# Nanobody designs against an Smr domain-containing protein

The starting design is a nanobody (VHH) modelled against an Smr domain-containing protein, which it meets with all three complementarity-determining loops (CDRs). Every structure and outcome here is computed by a prediction model, and none is measured in a laboratory.

Target sequence: MAPPEQPSYEIDLHGMTGDQAVRETHQRLLQIRAGRMSCKVRIITGRGGHTHDGVSVLGPAVESWLQTEGRRVASVSDVQWARDHGSLLVQITIREEAD

Starting nanobody sequence: QVQLQESGGGLVQAGGSLRLSCAASGSSSPIFEMGWYRQAPGKEREFVAAIDLIGNPKYADSVKGRFTISRDNAKNTVYLQMNSLKPEDTAVYYCAVRLQPRGSEPYWGQGTQVTVSS

A model of the two together, with the target as the first chain:
């Protein structure tokens, strides 16, 4: 078995509201896209350590944004939950421009 | 070819502060990671701090809480604010940049001397 590809960046959203988490994700992914290099990003949402019933609400909000606006504005090409459901694994794919 | 220009070193009393700067030129794209290493006489070069393109810092344990790294992406410049300096911080400080997350060797600056007197 090949080892899993390590992410180039991590974005830690622990403790944020869903709205804060989406804004942070948006800002950070635009910064990453400006680097113009395809890469993998790990977005740490937490498995519900800050919710009453152990269910994190920011994860679904961030995933929804990634699958919609993230694909449109940040070159997101793939979004997968990590096996432990504590983070999202996001692929940014940059198409190389010819001069 | 990436070129690095360091500044801000000097002589300071223990407990004092210095701010190092390193400006990178010659890169057509944003730099993945910028940082600082240091080397004291007779010792191996050691990691001090680094910061990636989105602002995530990393610090050696020996400097956590005293040093703060930051970067200005528009200027391709990294800064190291060094507070509460100790004589053991005396070293040549080298700017280091990595252009890519993987397999990249760093580009190195020429170094700037930091001397902390007791």
């Amino acid at each position: 078995m090949a080892p899993p590809e390590q992410p180039s960046y991590e974005i830690d959203l622990h403790g944020m509201t869903g709205d804060q988490a989406v804004r942070e994700t948006h800002q950070r992914l635009l910064q990453i896209r400006a680097g113009r290099m395809s890469c993998k990003v790990r977005i740490i949402t937490g498995r519900g350590g800050h919710t009453h019933d152990g269910v994190s609400v920011l994860g679904p909000a961030v995933e929804s944004w990634l699958q919609t606006e993230g694909r449109r504005v940040a070159s997101v090409s793939d979004v997968q939950w990590a096996r432990d459901h504590g983070s999202l694994l996001v692929q940014i794919t940059i198409r190389e421009e010819a001069d | 070819q990436v070129q690095l220009q360091e500044s801000g070193g000097g002589l300071v009393q223990a407990g004092g502060s210095l701010r190092l700067s390193c400006a990178a030129s010659g890169s057509s794209s944003p730099i993945f990671e910028m940082g600082w290493y240091r080397q004291a006489p007779g010792k191996e070069r050691e990691f001090v701090a680094a910061i990636d393109l989105i602002g995530n810092p990393k610090y050696a344990d020996s400097v956590k809480g005293r040093f703060t790294i930051s970067r200005d992406n528009a200027k391709n410049t990294v800064y190291l604010q060094m507070n509460s300096l100790k004589p053991e911080d005396t070293a040549v400080y080298y700017c280091a940049v990595r252009l890519q997350p993987r397999g990249s060797e760093p580009y190195w600056g020429q170094g700037t001397q930091v001397t902390v007197s007791s």

Residues are numbered sequentially along each chain, without an antibody numbering scheme. The binder's Phe32 (CDR1) and Asp52, Leu53 and Ile54 (CDR2) gather around target Tyr9, which lies in a strand. Phe32 also touches target Ser8, and Ile54 reaches the target's helical Arg28, Gln31 and Ile32. Binder Pro30 rests on target Ala34 and Gly35, while binder Asn56 hydrogen-bonds to the backbone of target Glu10. In CDR3, Gln100 and Pro101 lie against target Met37, with Pro101 also touching Ser8. Binder Arg102 forms a salt bridge with target Glu5 and a hydrogen bond to the backbone of target Gln6.

All replacements are in the binder. Each design is made from, and compared with, the current lead, which is initially the starting design.

## Design 1

Replacing Leu53 with Asn and Pro101 with Gly is predicted to be very harmful. The model finds no reliable binding arrangement. Leu53 had covered target Tyr9, and Pro101 target Ser8 and Met37. Lost nonpolar surface or a more flexible CDR3 could be responsible.

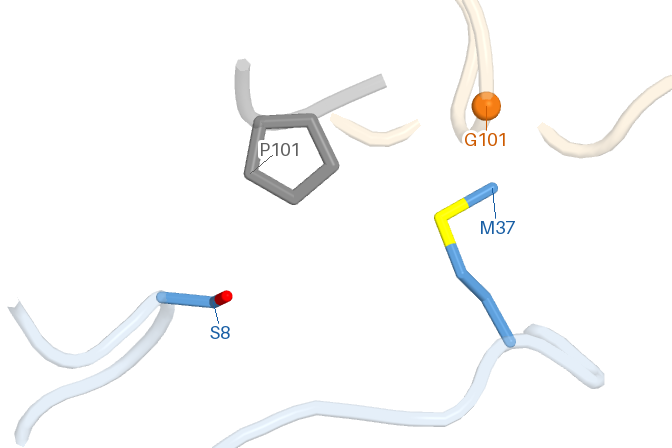
Pro101 to Gly, overlaid on the earlier pose near target Ser8 and Met37, with the old side chain gray, the new one orange and target residues blue. In every panel, a dashed line is a polar contact in that particular model; the text follows the consensus of the predictions, so the two can differ.

## Design 2

Leu53 to Phe makes binding less likely, by the model. The ring leaves target Tyr9 for target Ala34 and Gly35. Binder Pro30 loses Ala34, although binder Phe32 gains target Met37. The larger side chain may fit poorly beside Tyr9.

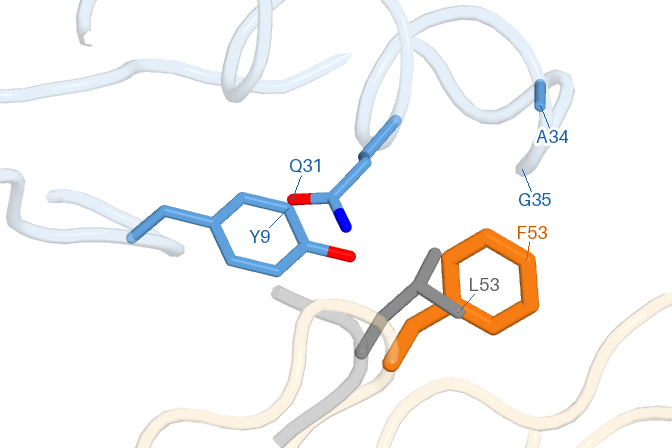
Leu53 to Phe, with target Tyr9, Gln31, Ala34 and Gly35.

## Design 3

Gln100 to Trp is predicted to do substantial harm. Glutamine lay against target Met37, whereas the variant has no dependable placement. The bulky indole may not fit against this target loop.

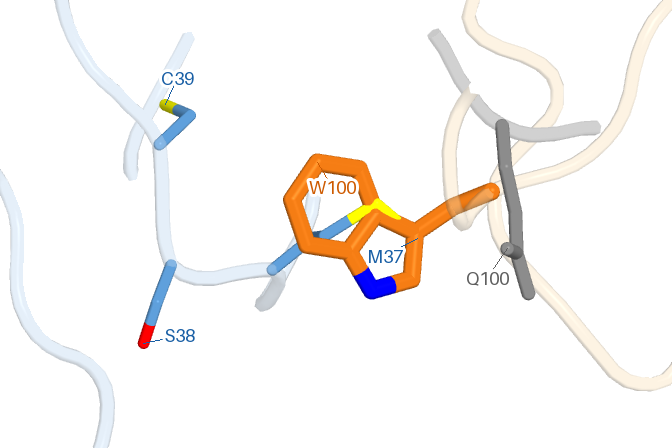
Gln100 to Trp, overlaid on the earlier pose near target Met37, Ser38 and Cys39.

## Design 4

Together, Phe32 to Tyr and Leu99 to Met are predicted to be harmless but bring no gain, so neither is kept. Tyr32 preserves the contact with target Tyr9 and hydrogen-bonds to the backbone of target Ser8, while binder Pro30 loses target Ala34. Binder position 99, in CDR3, only grazes target Met37 with either side chain.

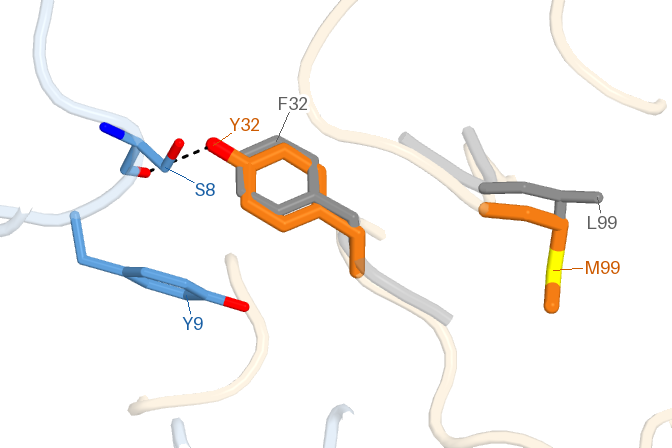
Phe32 to Tyr and Leu99 to Met, with target Ser8 and Tyr9.

## Design 5

Arg102 to Lys leaves the predicted likelihood of binding about the same and is not adopted. Lysine retains the salt bridge with target Glu5 but gives up the hydrogen bond to target Gln6, and binder Phe32 loses target Ser8. The preserved positive charge may be what matters most.

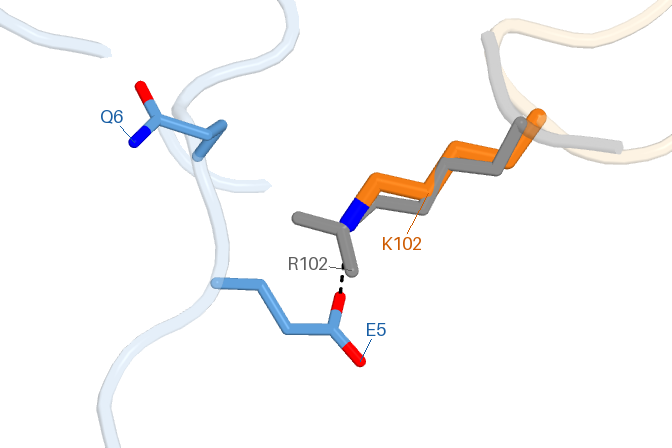
Arg102 to Lys, with target Glu5 and Gln6.

## Design 6

With Ser29 to Phe and Gln100 to His, the nanobody is more likely to bind, by the model, and this design becomes the current lead. In CDR1, Ser29 only brushed target Gly35, whereas Phe29 rests on target Ala98. His100 keeps target Met37 and adds a hydrogen bond to the backbone of target Asp99. Binder Arg102 now pairs with target Glu97, and binder Pro30 loses Gly35. Engaging the target's C-terminal tail plausibly explains the gain, though neither replacement can be credited alone.

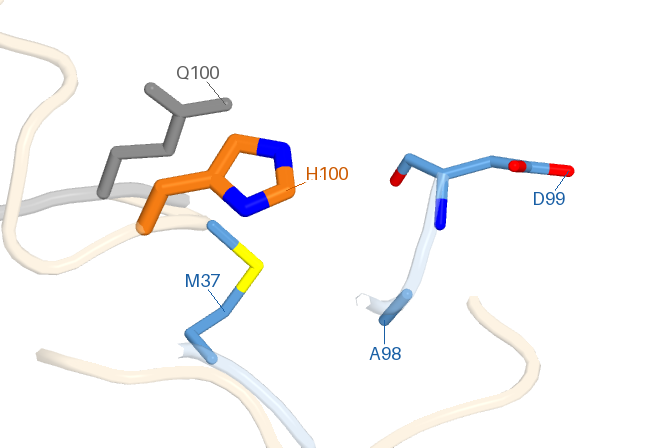
Gln100 to His, with target Met37, Ala98 and Asp99.

## Design 7

Asp52 to Phe combined with Arg102 to Gln is far less likely to bind, by the model. No convincing complex emerges. A large ring replaces a small acid beside target Tyr9, and the charge that paired with target Glu97 disappears. Either change could account for the result.

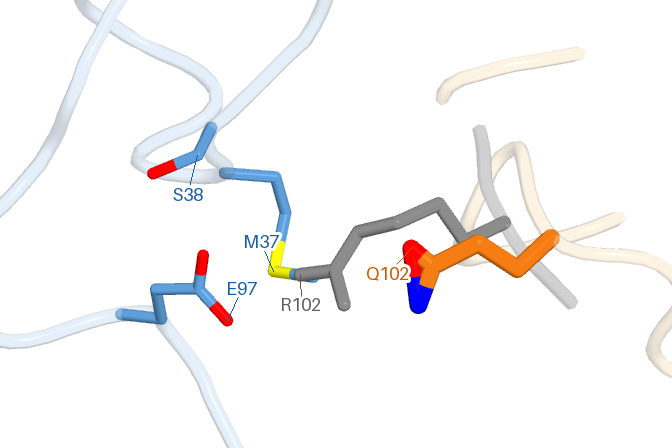
Arg102 to Gln, overlaid on the earlier pose near target Met37, Ser38 and Glu97.

## Design 8

Phe29 to Tyr with Asp52 to Val is predicted to be strongly harmful. Tyr29 keeps target Ala98 and adds target Arg36. Val52, however, loses target Tyr9 without finding a steady partner, and binder Asn56 no longer hydrogen-bonds to target Glu10. These losses suggest a disturbed CDR2, although the two effects are not separated.

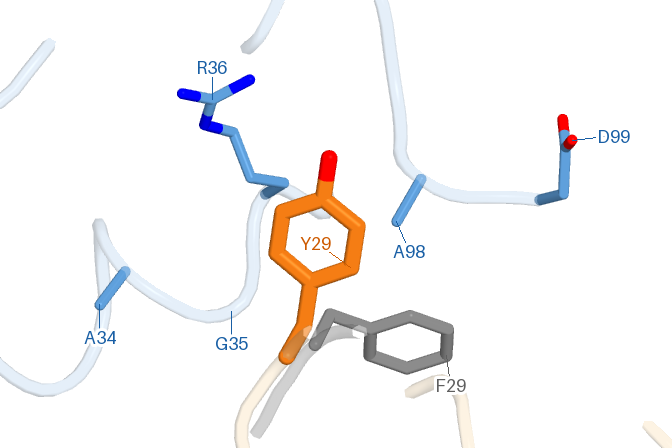
Phe29 to Tyr, with target Ala34, Gly35, Arg36, Ala98 and Asp99.

## Design 9

The model rates Phe32 to Val as much less likely to bind. Phenylalanine covered target Ser8 and Tyr9, but the shorter valine scarcely reaches Tyr9. Binder Ile54 also loses target Gln31, His100 its hydrogen bond and Arg102 its salt bridge. The ring appears to steady the wider interface.

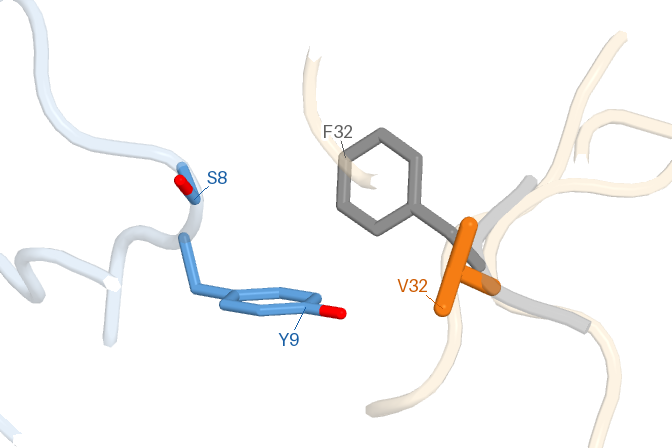
Phe32 to Val, with target Ser8 and Tyr9.

## Design 10

Arg102 to Ser is predicted to be harmful. Short, neutral serine cannot pair with target Glu97 and makes no lasting contact. Binder Phe29 shifts from target Ala98 to Met37, and binder His100 loses its bond to target Asp99. The salt bridge may therefore help hold the tail in place.

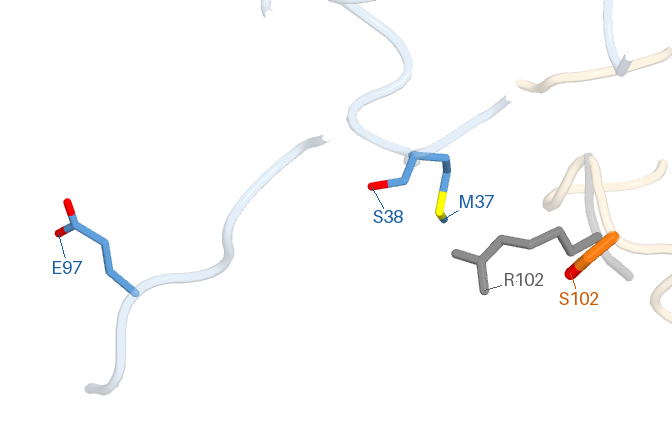
Arg102 to Ser, with target Met37, Ser38 and Glu97.

## Design 11

Changing Asp52 to Thr and Leu53 to Phe lowers the modelled likelihood of binding. Thr52 stays on target Tyr9, but Phe53 again leaves it, this time for target Gln31. Binder Asn56 gains packing against target Glu10, while binder Ile54 loses target Arg28 and Pro101 loses target Ser8. The result resembles that of Phe53 alone, leaving threonine's effect uncertain.

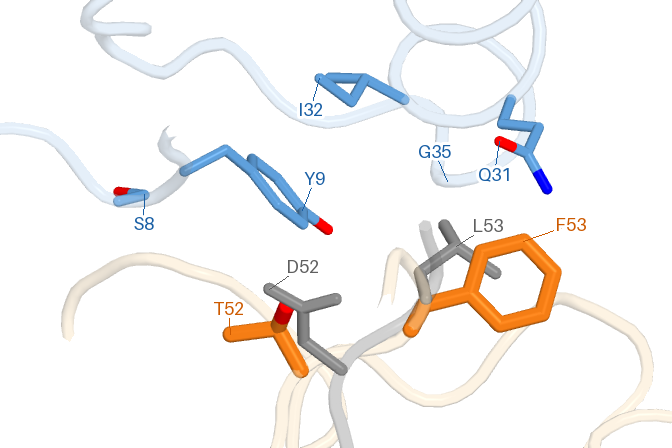
Leu53 to Phe and Asp52 to Thr, with target Ser8, Tyr9, Gln31, Ile32 and Gly35.

## Design 12

For Phe29 to Leu with His100 to Pro, the prediction is severe harm. The complex is too uncertain to show whether contacts with target Ala98, Met37 and Asp99 survive. Proline cannot donate a hydrogen bond and may distort CDR3 beside Pro101, but leucine's share is unknown.

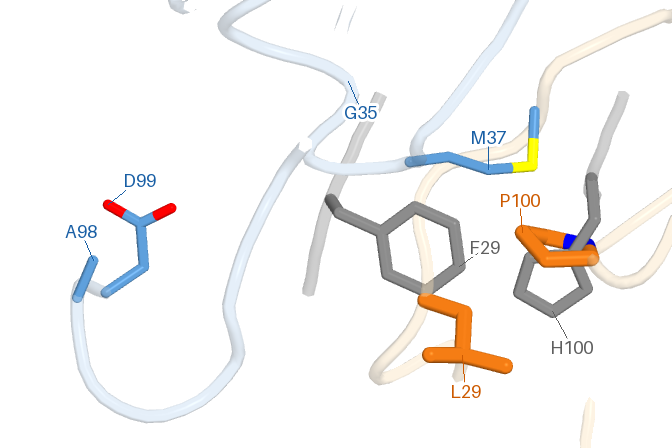
His100 to Pro and Phe29 to Leu, with target Gly35, Met37, Ala98 and Asp99.

## Design 13

Phe32 to Asn together with Pro101 to Met makes binding far less likely, by the model. The nanobody cannot be placed reliably. The pair removes both the aromatic ring on target Tyr9 and the rigid proline on target Met37, and either loss may be enough.

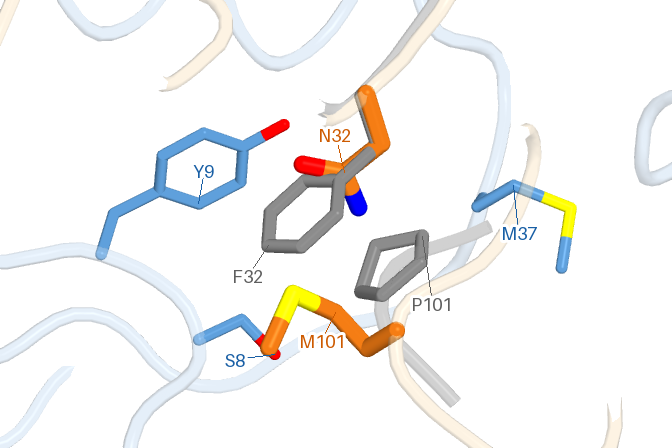
Pro101 to Met and Phe32 to Asn, overlaid on the earlier pose near target Ser8, Tyr9 and Met37.

## Design 14

Phe32 to Leu and Ile54 to Val are jointly predicted to be highly harmful. No trustworthy pose results. Both side chains remain hydrophobic but shrink, probably underfilling the space around target Tyr9, which Ile54 had bridged to the target's helix.

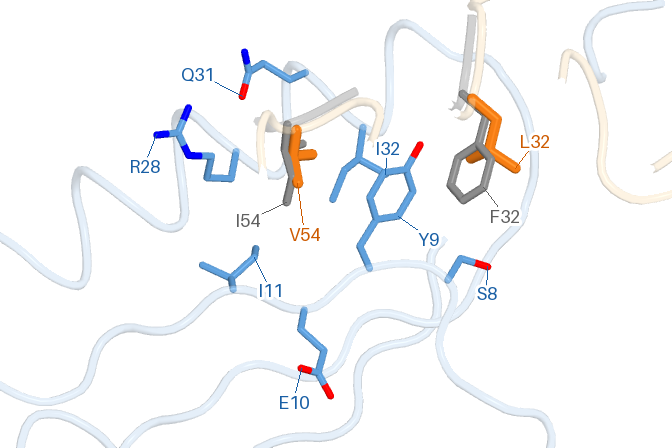
Ile54 to Val and Phe32 to Leu, overlaid on the earlier pose near target Ser8, Tyr9, Glu10, Ile11, Arg28, Gln31 and Ile32.

## Design 15

Phe29 to Ile is predicted to be helpful, and this design becomes the current lead. Isoleucine rests on target Ala98 as phenylalanine did, while binder Phe32 and Pro101 both lose target Ser8. The contacts do not explain the gain, though a compact, branched side chain may suit this small patch.

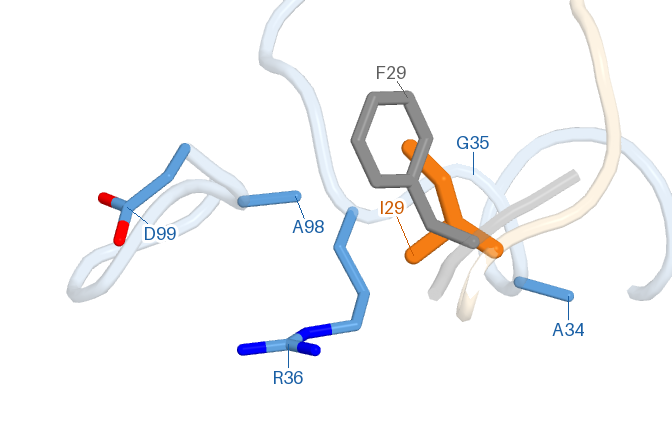
Phe29 to Ile, with target Ala34, Gly35, Arg36, Ala98 and Asp99.

## Design 16

Ile29 to Ser with Gly55 to Arg is much less likely to bind, by the model, so neither is kept. Serine only skims target Ala98. In CDR2, Gly55 had no steady contact, whereas Arg55 brings a positive charge close to target Arg28. Binder Phe32 regains target Ser8, but lost packing and charge repulsion probably outweigh this.

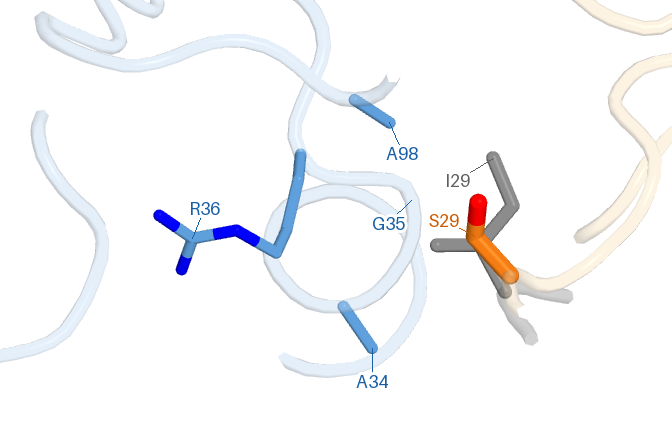
Ile29 to Ser, with target Ala34, Gly35, Arg36 and Ala98.

## The final design and what the target favors

Design 15 is the best overall, differing from the start by Ser29 to Ile and Gln100 to His. It is far more likely to bind than the starting design, by the model, although confidence in its interface is only moderate.

Final nanobody sequence: QVQLQESGGGLVQAGGSLRLSCAASGSSIPIFEMGWYRQAPGKEREFVAAIDLIGNPKYADSVKGRFTISRDNAKNTVYLQMNSLKPEDTAVYYCAVRLHPRGSEPYWGQGTQVTVSS

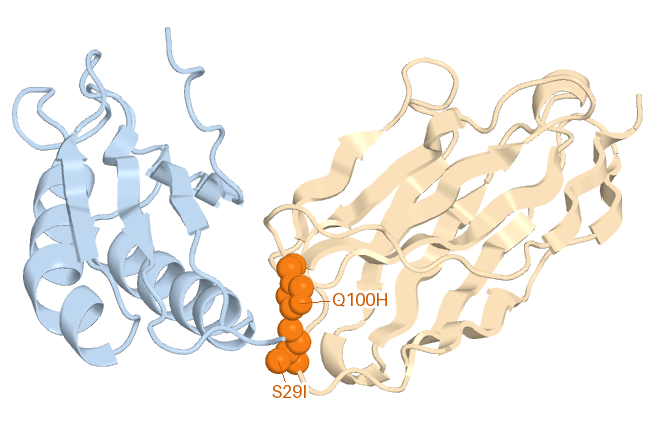
The whole final complex, with the target pale blue, the binder pale orange and the side chains that differ from the start as orange spheres.

The predictions favor close packing around target Tyr9, with an aromatic ring at binder position 32, where Phe or Tyr serves. They support retaining binder Asp52 and Leu53, along with Ile54 against the helix and Asn56 at the Glu10 backbone, though only Leu53 among these is replaced alone.

At the target's Met37 loop and acidic tail, they favor a compact hydrophobic residue at binder position 29 for Ala98, and His100 for Met37 and the Asp99 backbone. Binder Pro101 covers target Met37 and Cys39. Binder position 102 appears to need a long, positive side chain, with Arg pairing with target Glu97 and hydrogen-bonding to the backbone of target Ser38.

The predictions argue against Val at binder position 32, Phe at 53, Trp at 100 and loss of the charge at 102. On evidence from paired replacements only, they also discourage replacing Pro101, introducing Pro at 100 or placing a positive charge near target Arg28.